User: What is the target, and where does the binder sit?

Reply: It is a cupin domain-containing protein from Staphylococcaceae. A nanobody is modelled against a patch of strands and loops that mixes hydrophobic and charged side chains. All structures and outcomes here are computed predictions, not laboratory measurements.

User: Here is the target: MIYNEKNSLKIDNHFGGKGTIEIFKHVSKGDLDTIDMVANVVLPKGSSIGYHLHDKDAEIYNIVRGKGLFTDENKKEHIVGPNDCCVIKKGQSHGIENVGDEDLEFIAILF

And the starting nanobody: EVQLVESGGGLVQAGGSLRLSCVASGISLSDDYLAWYRQPPGNERDWVATITKNGPTYADSVKGRFTVSRDNAKNTLYLQMNSLEPEDTATYYCWDFDNNIWGQGTLVTVSS

This is the structural model for those sequences.
Amino acid sequence: MIYNEKNSLKIDNHFGGKGTIEIFKHVSKGDLDTIDMVANVVLPKGSSIGYHLHDKDAEIYNIVRGKGLFTDENKKEHIVGPNDCCVIKKGQSHGIENVGDEDLEFIAILF
Amino acid sequence: EVQLVESGGGLVQAGGSLRLSCVASGISLSDDYLAWYRQPPGNERDWVATITKNGPTYADSVKGRFTVSRDNAKNTLYLQMNSLEPEDTATYYCWDFDNNIWGQGTLVTVSS
């Protein structure tokens, strides 16, 4: 089965971040037994997802395009770009900000 | 029909408390990503709090004063608002991310 959601969800101040981001949820909760979401996430210039805890799940951001500032579980900041894979394990917190001049886009997998 | 309906808004004096409710029908809120937003008069909508299976997260302006919770048996999201300030005056909306559904809003007015 091919999933390709064309309509975005627009989220203001996601987890206290800046601006409005877009999430294209291709795979939603209930579609699979072990994965809660697979989405393309687009952060326009200057926008961010606020720092937040994954107590009972894990997440992967696989960067598609743009330049991001990923804040890891130790509050250490990392510049990330295409093909970088950000891993957030159960019990860890993270955030991400677009620090480039173009859209930051990544595939988010929540499980 | 799928709906979210907020209630519990009203006029309250500064320092007072209110509890907002958001009741879902036609869908289950269990383990959904749920959020409260507010829109002050004449201003943009601001994020207030989010609750997921990972627990709650709050805007800095409301930390320690507001508590978000859910009661799955009643299919209801709550926002307990304590130590209210005039700056908390807004229309409060609940939002279900998983279903992309907004409520109609409930007005909270905090007087000095």
């Amino acid at each position: 089965m091919i999933y390709n959601e064309k309509n975005s969800l627009k989220i203001d101040n996601h987890f206290g971040g800046k601006g409005t981001i877009e999430i294209f949820k291709h795979v939603s909760k209930g579609d699979l037994d072990t994965i809660d979401m697979v989405a393309n996430v687009v952060l326009p210039k200057g926008s961010s997802i606020g720092y937040h805890l994954h107590d009972k799940d894990a997440e992967i951001y696989n960067i598609v395009r743009g330049k991001g500032l990923f804040t890891d579980e130790n509050k250490k900041e990392h510049i990330v770009g295409p093909n970088d894979c950000c891993v957030i394990k159960k019990g860890q917190s993270h955030g991400i900000e677009n620090v480039g001049d173009e859209d930051l886009e990544f595939i988010a997998i929540l499980f | 029909e799928v709906q979210l309906v907020e209630s519990g808004g009203g006029l309250v004096q500064a320092g007072g408390s209110l509890r907002l409710s958001c009741v879902a029908s036609g869908i289950s809120l269990s383990d959904d990503y749920l959020a409260w937003y507010r829109q002050p008069p004449g201003n943009e909508r601001d994020w207030v709090a989010t609750i997921t299976k990972n627990g709650p997260t709050y805007a800095d302006s409301v930390k320690g004063r507001f508590t978000v919770s859910r009661d799955n048996a009643k299919n209801t999201l709550y926002l307990q608002m304590n130590s209210l300030e005039p700056e908390d005056t807004a229309t409060y909306y609940c939002w279900d991310f998983d279903n992309n559904i907004w409520g109609q809003g409930t007005l909270v007015t905090v007087s000095s």

How does it engage?

Reply: Numbering runs sequentially along each chain, without an antibody scheme. The binder's CDR3 lies against target L9, I11, I23 and M37, its Y33 and T50 touch target F15, and its D32 pairs with target K29. Each candidate is compared with the incumbent, the best design so far.

User: Following G55N in CDR2, how does the binder compare with the start?

Reply: It is predicted to bind better and becomes the incumbent. Glycine had no steady contact, while asparagine rests against target L53. The pose also shifts, moving binder Y33 from target H14 to D55, K56 and D57, so the benefit may be indirect.

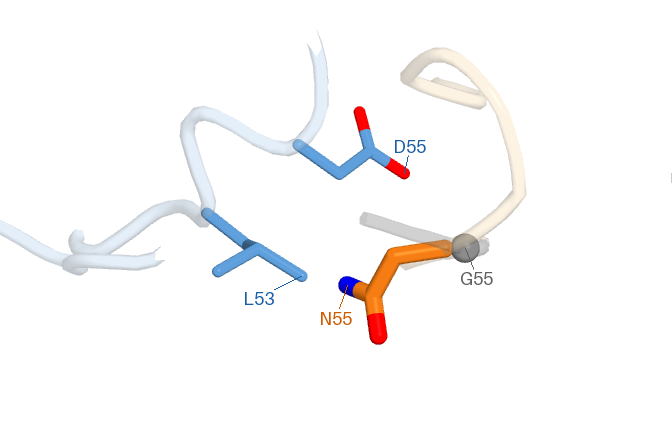
G55N near target L53 and D55, with the old binder laid onto the new pose, the old residue gray, the new orange and the target's blue. Each close-up shows one of several predicted models, with close polar atoms joined by dashes; some don't hold up in repeat predictions, and the text doesn't count them.

User: Is binding worse or better with T57Y, also in CDR2?

Reply: Worse, by prediction, so it is dropped. Threonine made no steady contact; tyrosine reaches target F15, H52 and the L53 backbone. However, binder Y33 loses its hydrogen bond to the target D55 backbone, which may outweigh those gains.

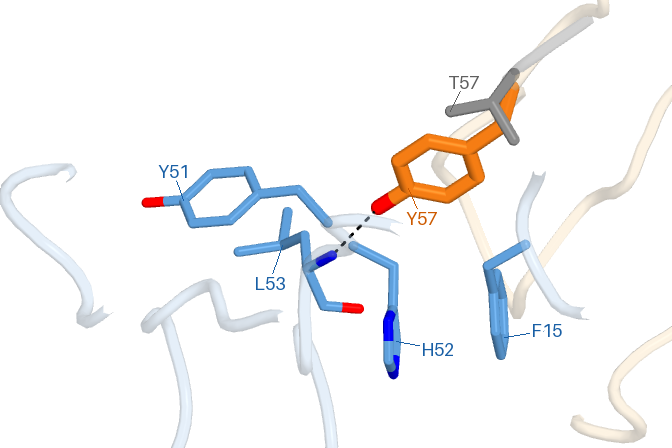
T57Y with target F15, Y51, H52 and L53.

User: Would you expect T52K in CDR2 to help engagement?

Reply: No, it should hinder it greatly, and the incumbent stays. Threonine hydrogen-bonded to target D55, whereas the lysine candidate has no reliable pose, leaving no contacts to explain why.

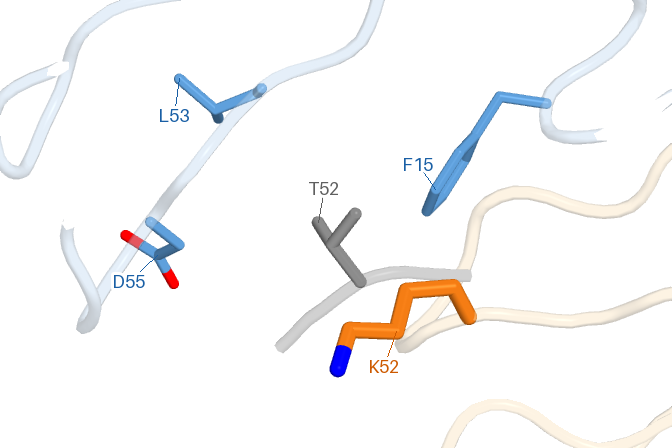
T52K with target F15, L53 and D55.

User: How does D32E+Y33Q+T50F, spanning CDR1 and CDR2, compare?

Reply: Predicted binding is far worse, and the candidate is discarded. Binder D32 paired with target K29 and K56, Y33 touched F15 and H54 through D57, and T50 touched F15. No trustworthy pose remains, and no single mutation can be blamed.

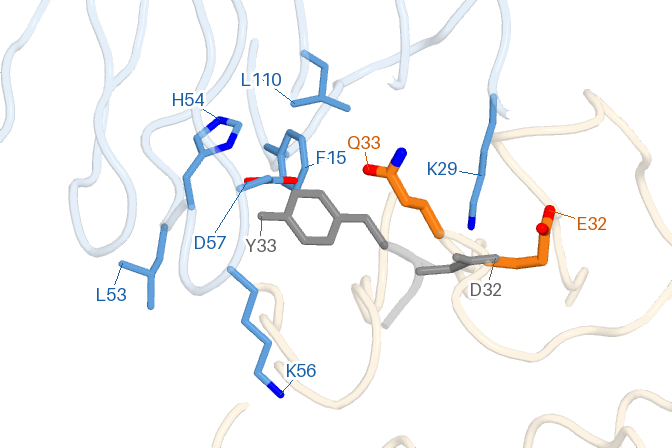
Y33Q and D32E with target F15, K29, H54, K56 and D57.

User: Is D32A alone worse or better?

Reply: Far worse in the prediction, again without a dependable pose, so D32 stays. Alanine cannot form the salt bridges to target K29 and K56, which probably anchor this incumbent.

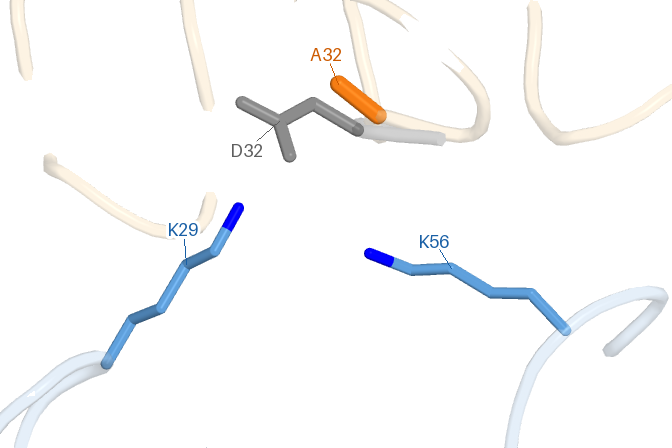
D32A laid onto the earlier pose, with target K29 and K56.

User: Would you expect Y33I+K53Q+D98W, one in each CDR, to help?

Reply: Yes, it should, and all three carry forward. Binder W98 trades a salt bridge to target K56 for contact with K29, D36, M37 and L110, plus a backbone hydrogen bond to K25. Binder I33 keeps only target F15, and Q53 stays against D55 and K56. The tryptophan's broad packing plausibly offsets lost polar contacts, including binder D32's bridge to target K29, but this candidate cannot separate the mutations.

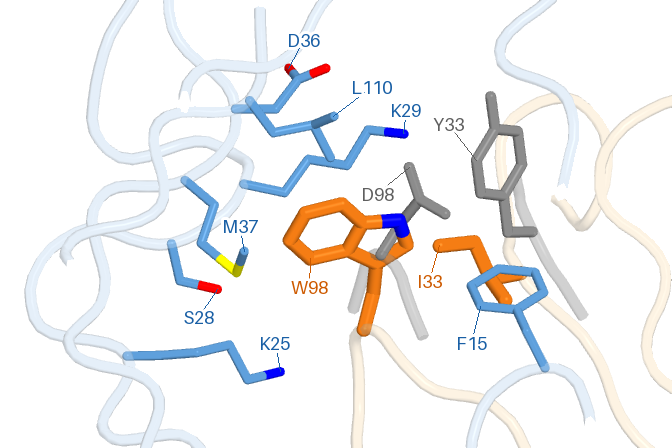
D98W and Y33I with target F15, K25, K29, D36, M37 and L110.

User: How does T57Y compare on this incumbent?

Reply: It is predicted to bind better and is kept. Where threonine only grazed the target, tyrosine covers F15 and H52 and hydrogen-bonds to the L53 backbone. These are the same contacts as before, but there is no longer a binder Y33 bond to lose, which may explain the reversal.

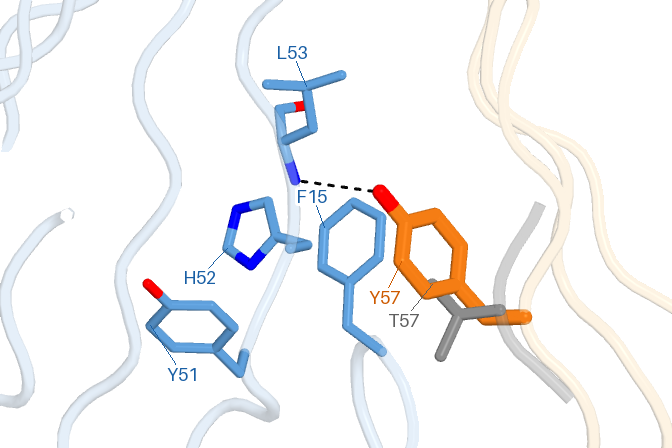
T57Y beside target F15, Y51, H52 and L53.

User: Is binding worse or better with I33V+Q53R+N54Q?

Reply: Predicted to be worse, so none is kept. Valine still touches target F15. Binder R53 gains a salt bridge to target D55 but brings positive charge near K56, while Q54 loses asparagine's hydrogen bond to D55. Any of the three could contribute.

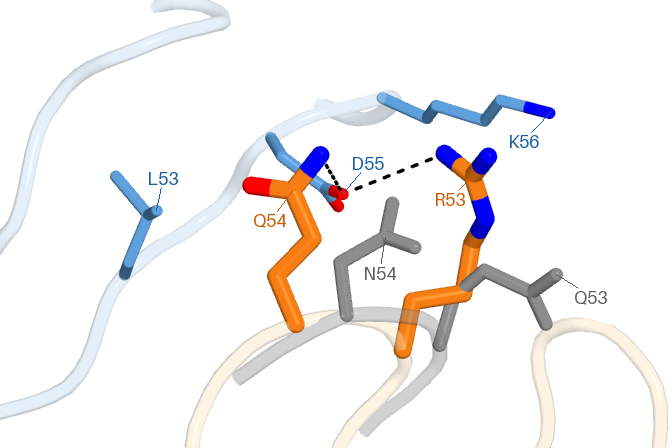
Q53R and N54Q with target L53, D55 and K56.

User: Would you expect N54D in CDR2 to help?

Reply: No, modelled engagement seems about the same, and the incumbent stands. The hydrogen bond to target D55 dwindles to a faint touch, suggesting that it matters little.

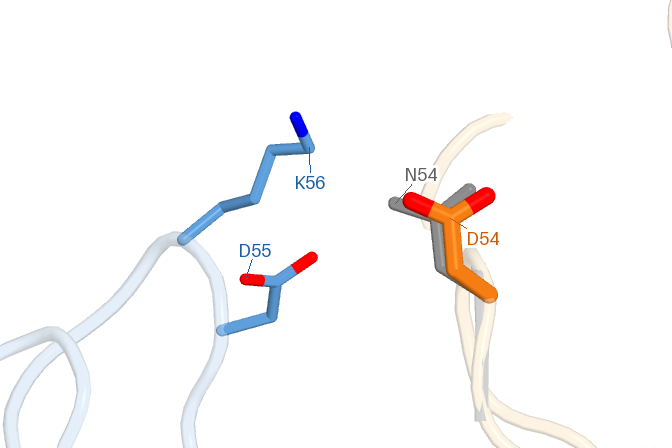
N54D with target D55 and K56.

User: Following W98R in CDR3, how does the binder compare?

Reply: It is expected to bind worse, so tryptophan stays. Arginine retains the backbone bond to target K25 but leaves D36, M37 and L110, and puts like charge beside K29. Binder D31 also loses its links to target K29 and K56. A large neutral ring appears to suit this spot.

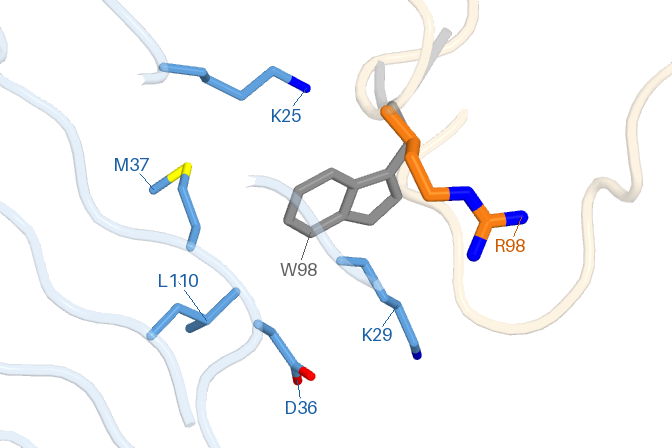
W98R with target K25, K29, D36, M37 and L110.

User: Is T52K worse or better on the present incumbent?

Reply: Better, as modelled, and it carries forward. Threonine only touched target F15; lysine keeps that, hydrogen-bonds to the L53 backbone and forms salt bridges with D55 and D57. Positive charge suits this acidic pair. Replacing bulky binder Y33, which occupied the same loop, may have made room since the earlier attempt.

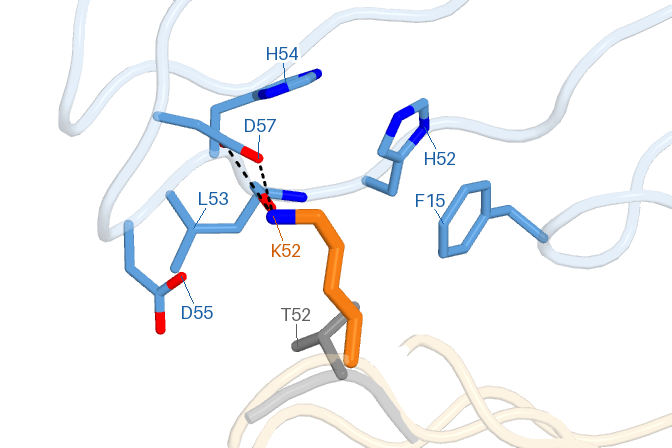
T52K with target F15, L53, D55 and D57.

User: Would you expect Q53K+N55T+W98D to help?

Reply: No, it should hinder engagement severely, and it is rejected. Binder K53 touches target D55 and K56 as glutamine did, but T55 loses asparagine's hydrogen bond to D55. Binder D98 keeps the backbone bond to target K25 while losing the ring's packing. That echoes W98R, though the mutations' shares are unresolved.

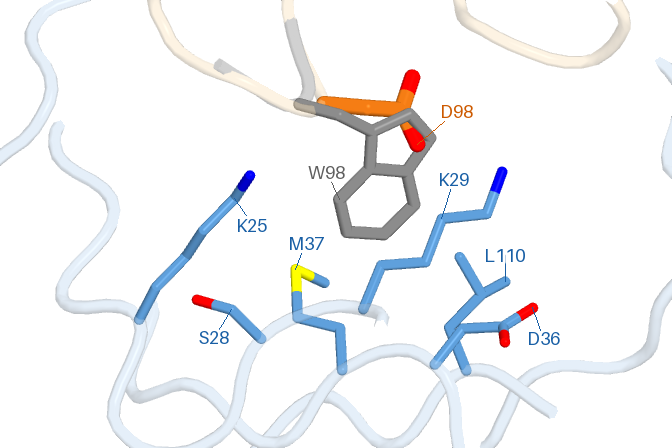
W98D with target K25, K29, D36, M37 and L110.

User: How does Y57F compare?

Reply: Its predicted binding is worse, so tyrosine remains. The ring still meets target F15 and H52, but without the hydroxyl, the bond to the L53 backbone disappears. Binder K52 also loses target D57, and binder N55 its bond to target D55, so the hydroxyl may steady CDR2.

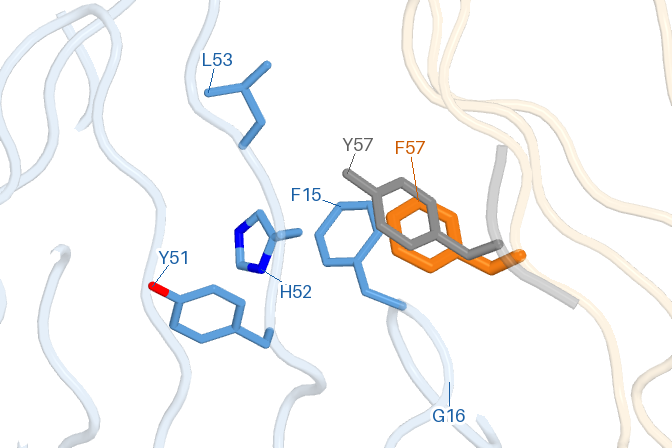
Y57F with target F15, H52 and L53.

User: Is binding worse or better with K52I?

Reply: Far worse, the prediction says, and lysine stays. Isoleucine preserves contact with target F15 but loses both salt bridges and the L53 backbone bond. The charged tip evidently supplies what hydrophobic bulk cannot.

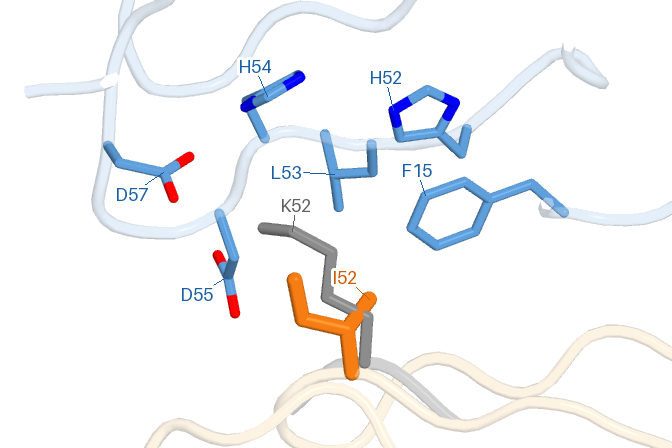
K52I with target F15, L53, D55 and D57.

User: Would you expect N55L to help?

Reply: No, it should hinder binding, so asparagine is retained. Leucine swaps the hydrogen bond to target D55 for packing against L53, apparently a poorer trade in this pose.

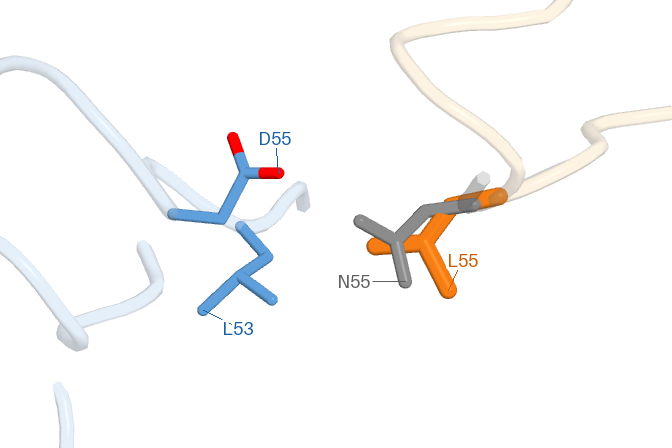
N55L with target L53 and D55.

User: Following I33D in CDR1, how does the binder compare?

Reply: It is predicted to bind worse and is dropped. Isoleucine sat against target F15, which aspartate scarcely reaches, and binder K52 loses its bond to the target L53 backbone. A short, charged side chain seems a poor partner for that aromatic ring.

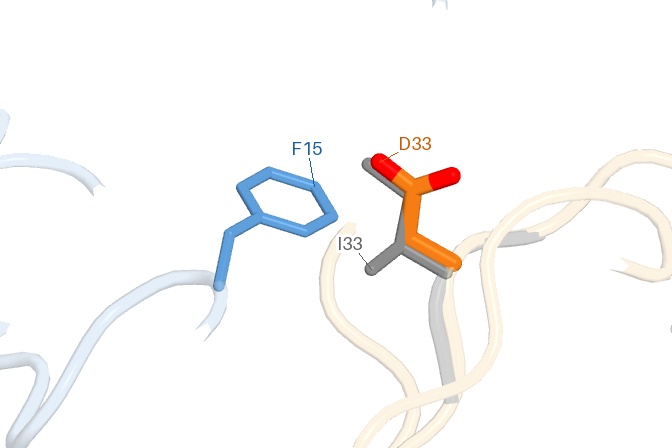
I33D with target F15.

User: Which design is best overall?

Reply: The one carrying Y33I+T52K+K53Q+G55N+T57Y+D98W. Its predicted binding is far better than the start's, with a confidently modelled interface.

Final sequence: EVQLVESGGGLVQAGGSLRLSCVASGISLSDDILAWYRQPPGNERDWVATIKQNNPYYADSVKGRFTVSRDNAKNTLYLQMNSLEPEDTATYYCWDFWNNIWGQGTLVTVSS

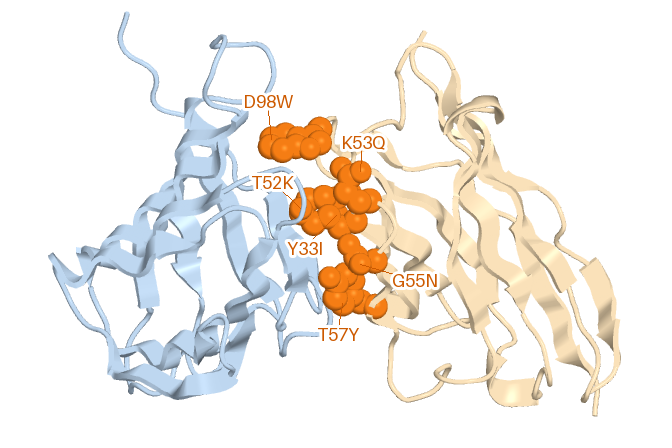
The final complex, with the target pale blue, the binder pale orange and side chains that differ from the start as orange spheres.

User: What does this target want from a binder?

Reply: The predictions favor hydrophobic cover for target F15, supplied by binder I33, T50 and Y57, with the Y57 hydroxyl reaching the target L53 backbone. They favor lysine at binder 52 for target D55 and D57, and asparagine at binder 55 for target D55. K52 and Y57 help only in the later background, which includes the smaller residue at 33.

In CDR3, they favor tryptophan at 98 against target K29, D36, M37 and L110. Binder W95 and F97 cover target L9 and I11, though neither is varied here. Binder 54 tolerates asparagine or aspartate.

The predictions argue against charge at binder 98, aspartate at 33, aliphatic replacements at 52 or 55, and phenylalanine at 57. Removing binder D32's charge is also disfavored, at least while it bridges the target's lysines.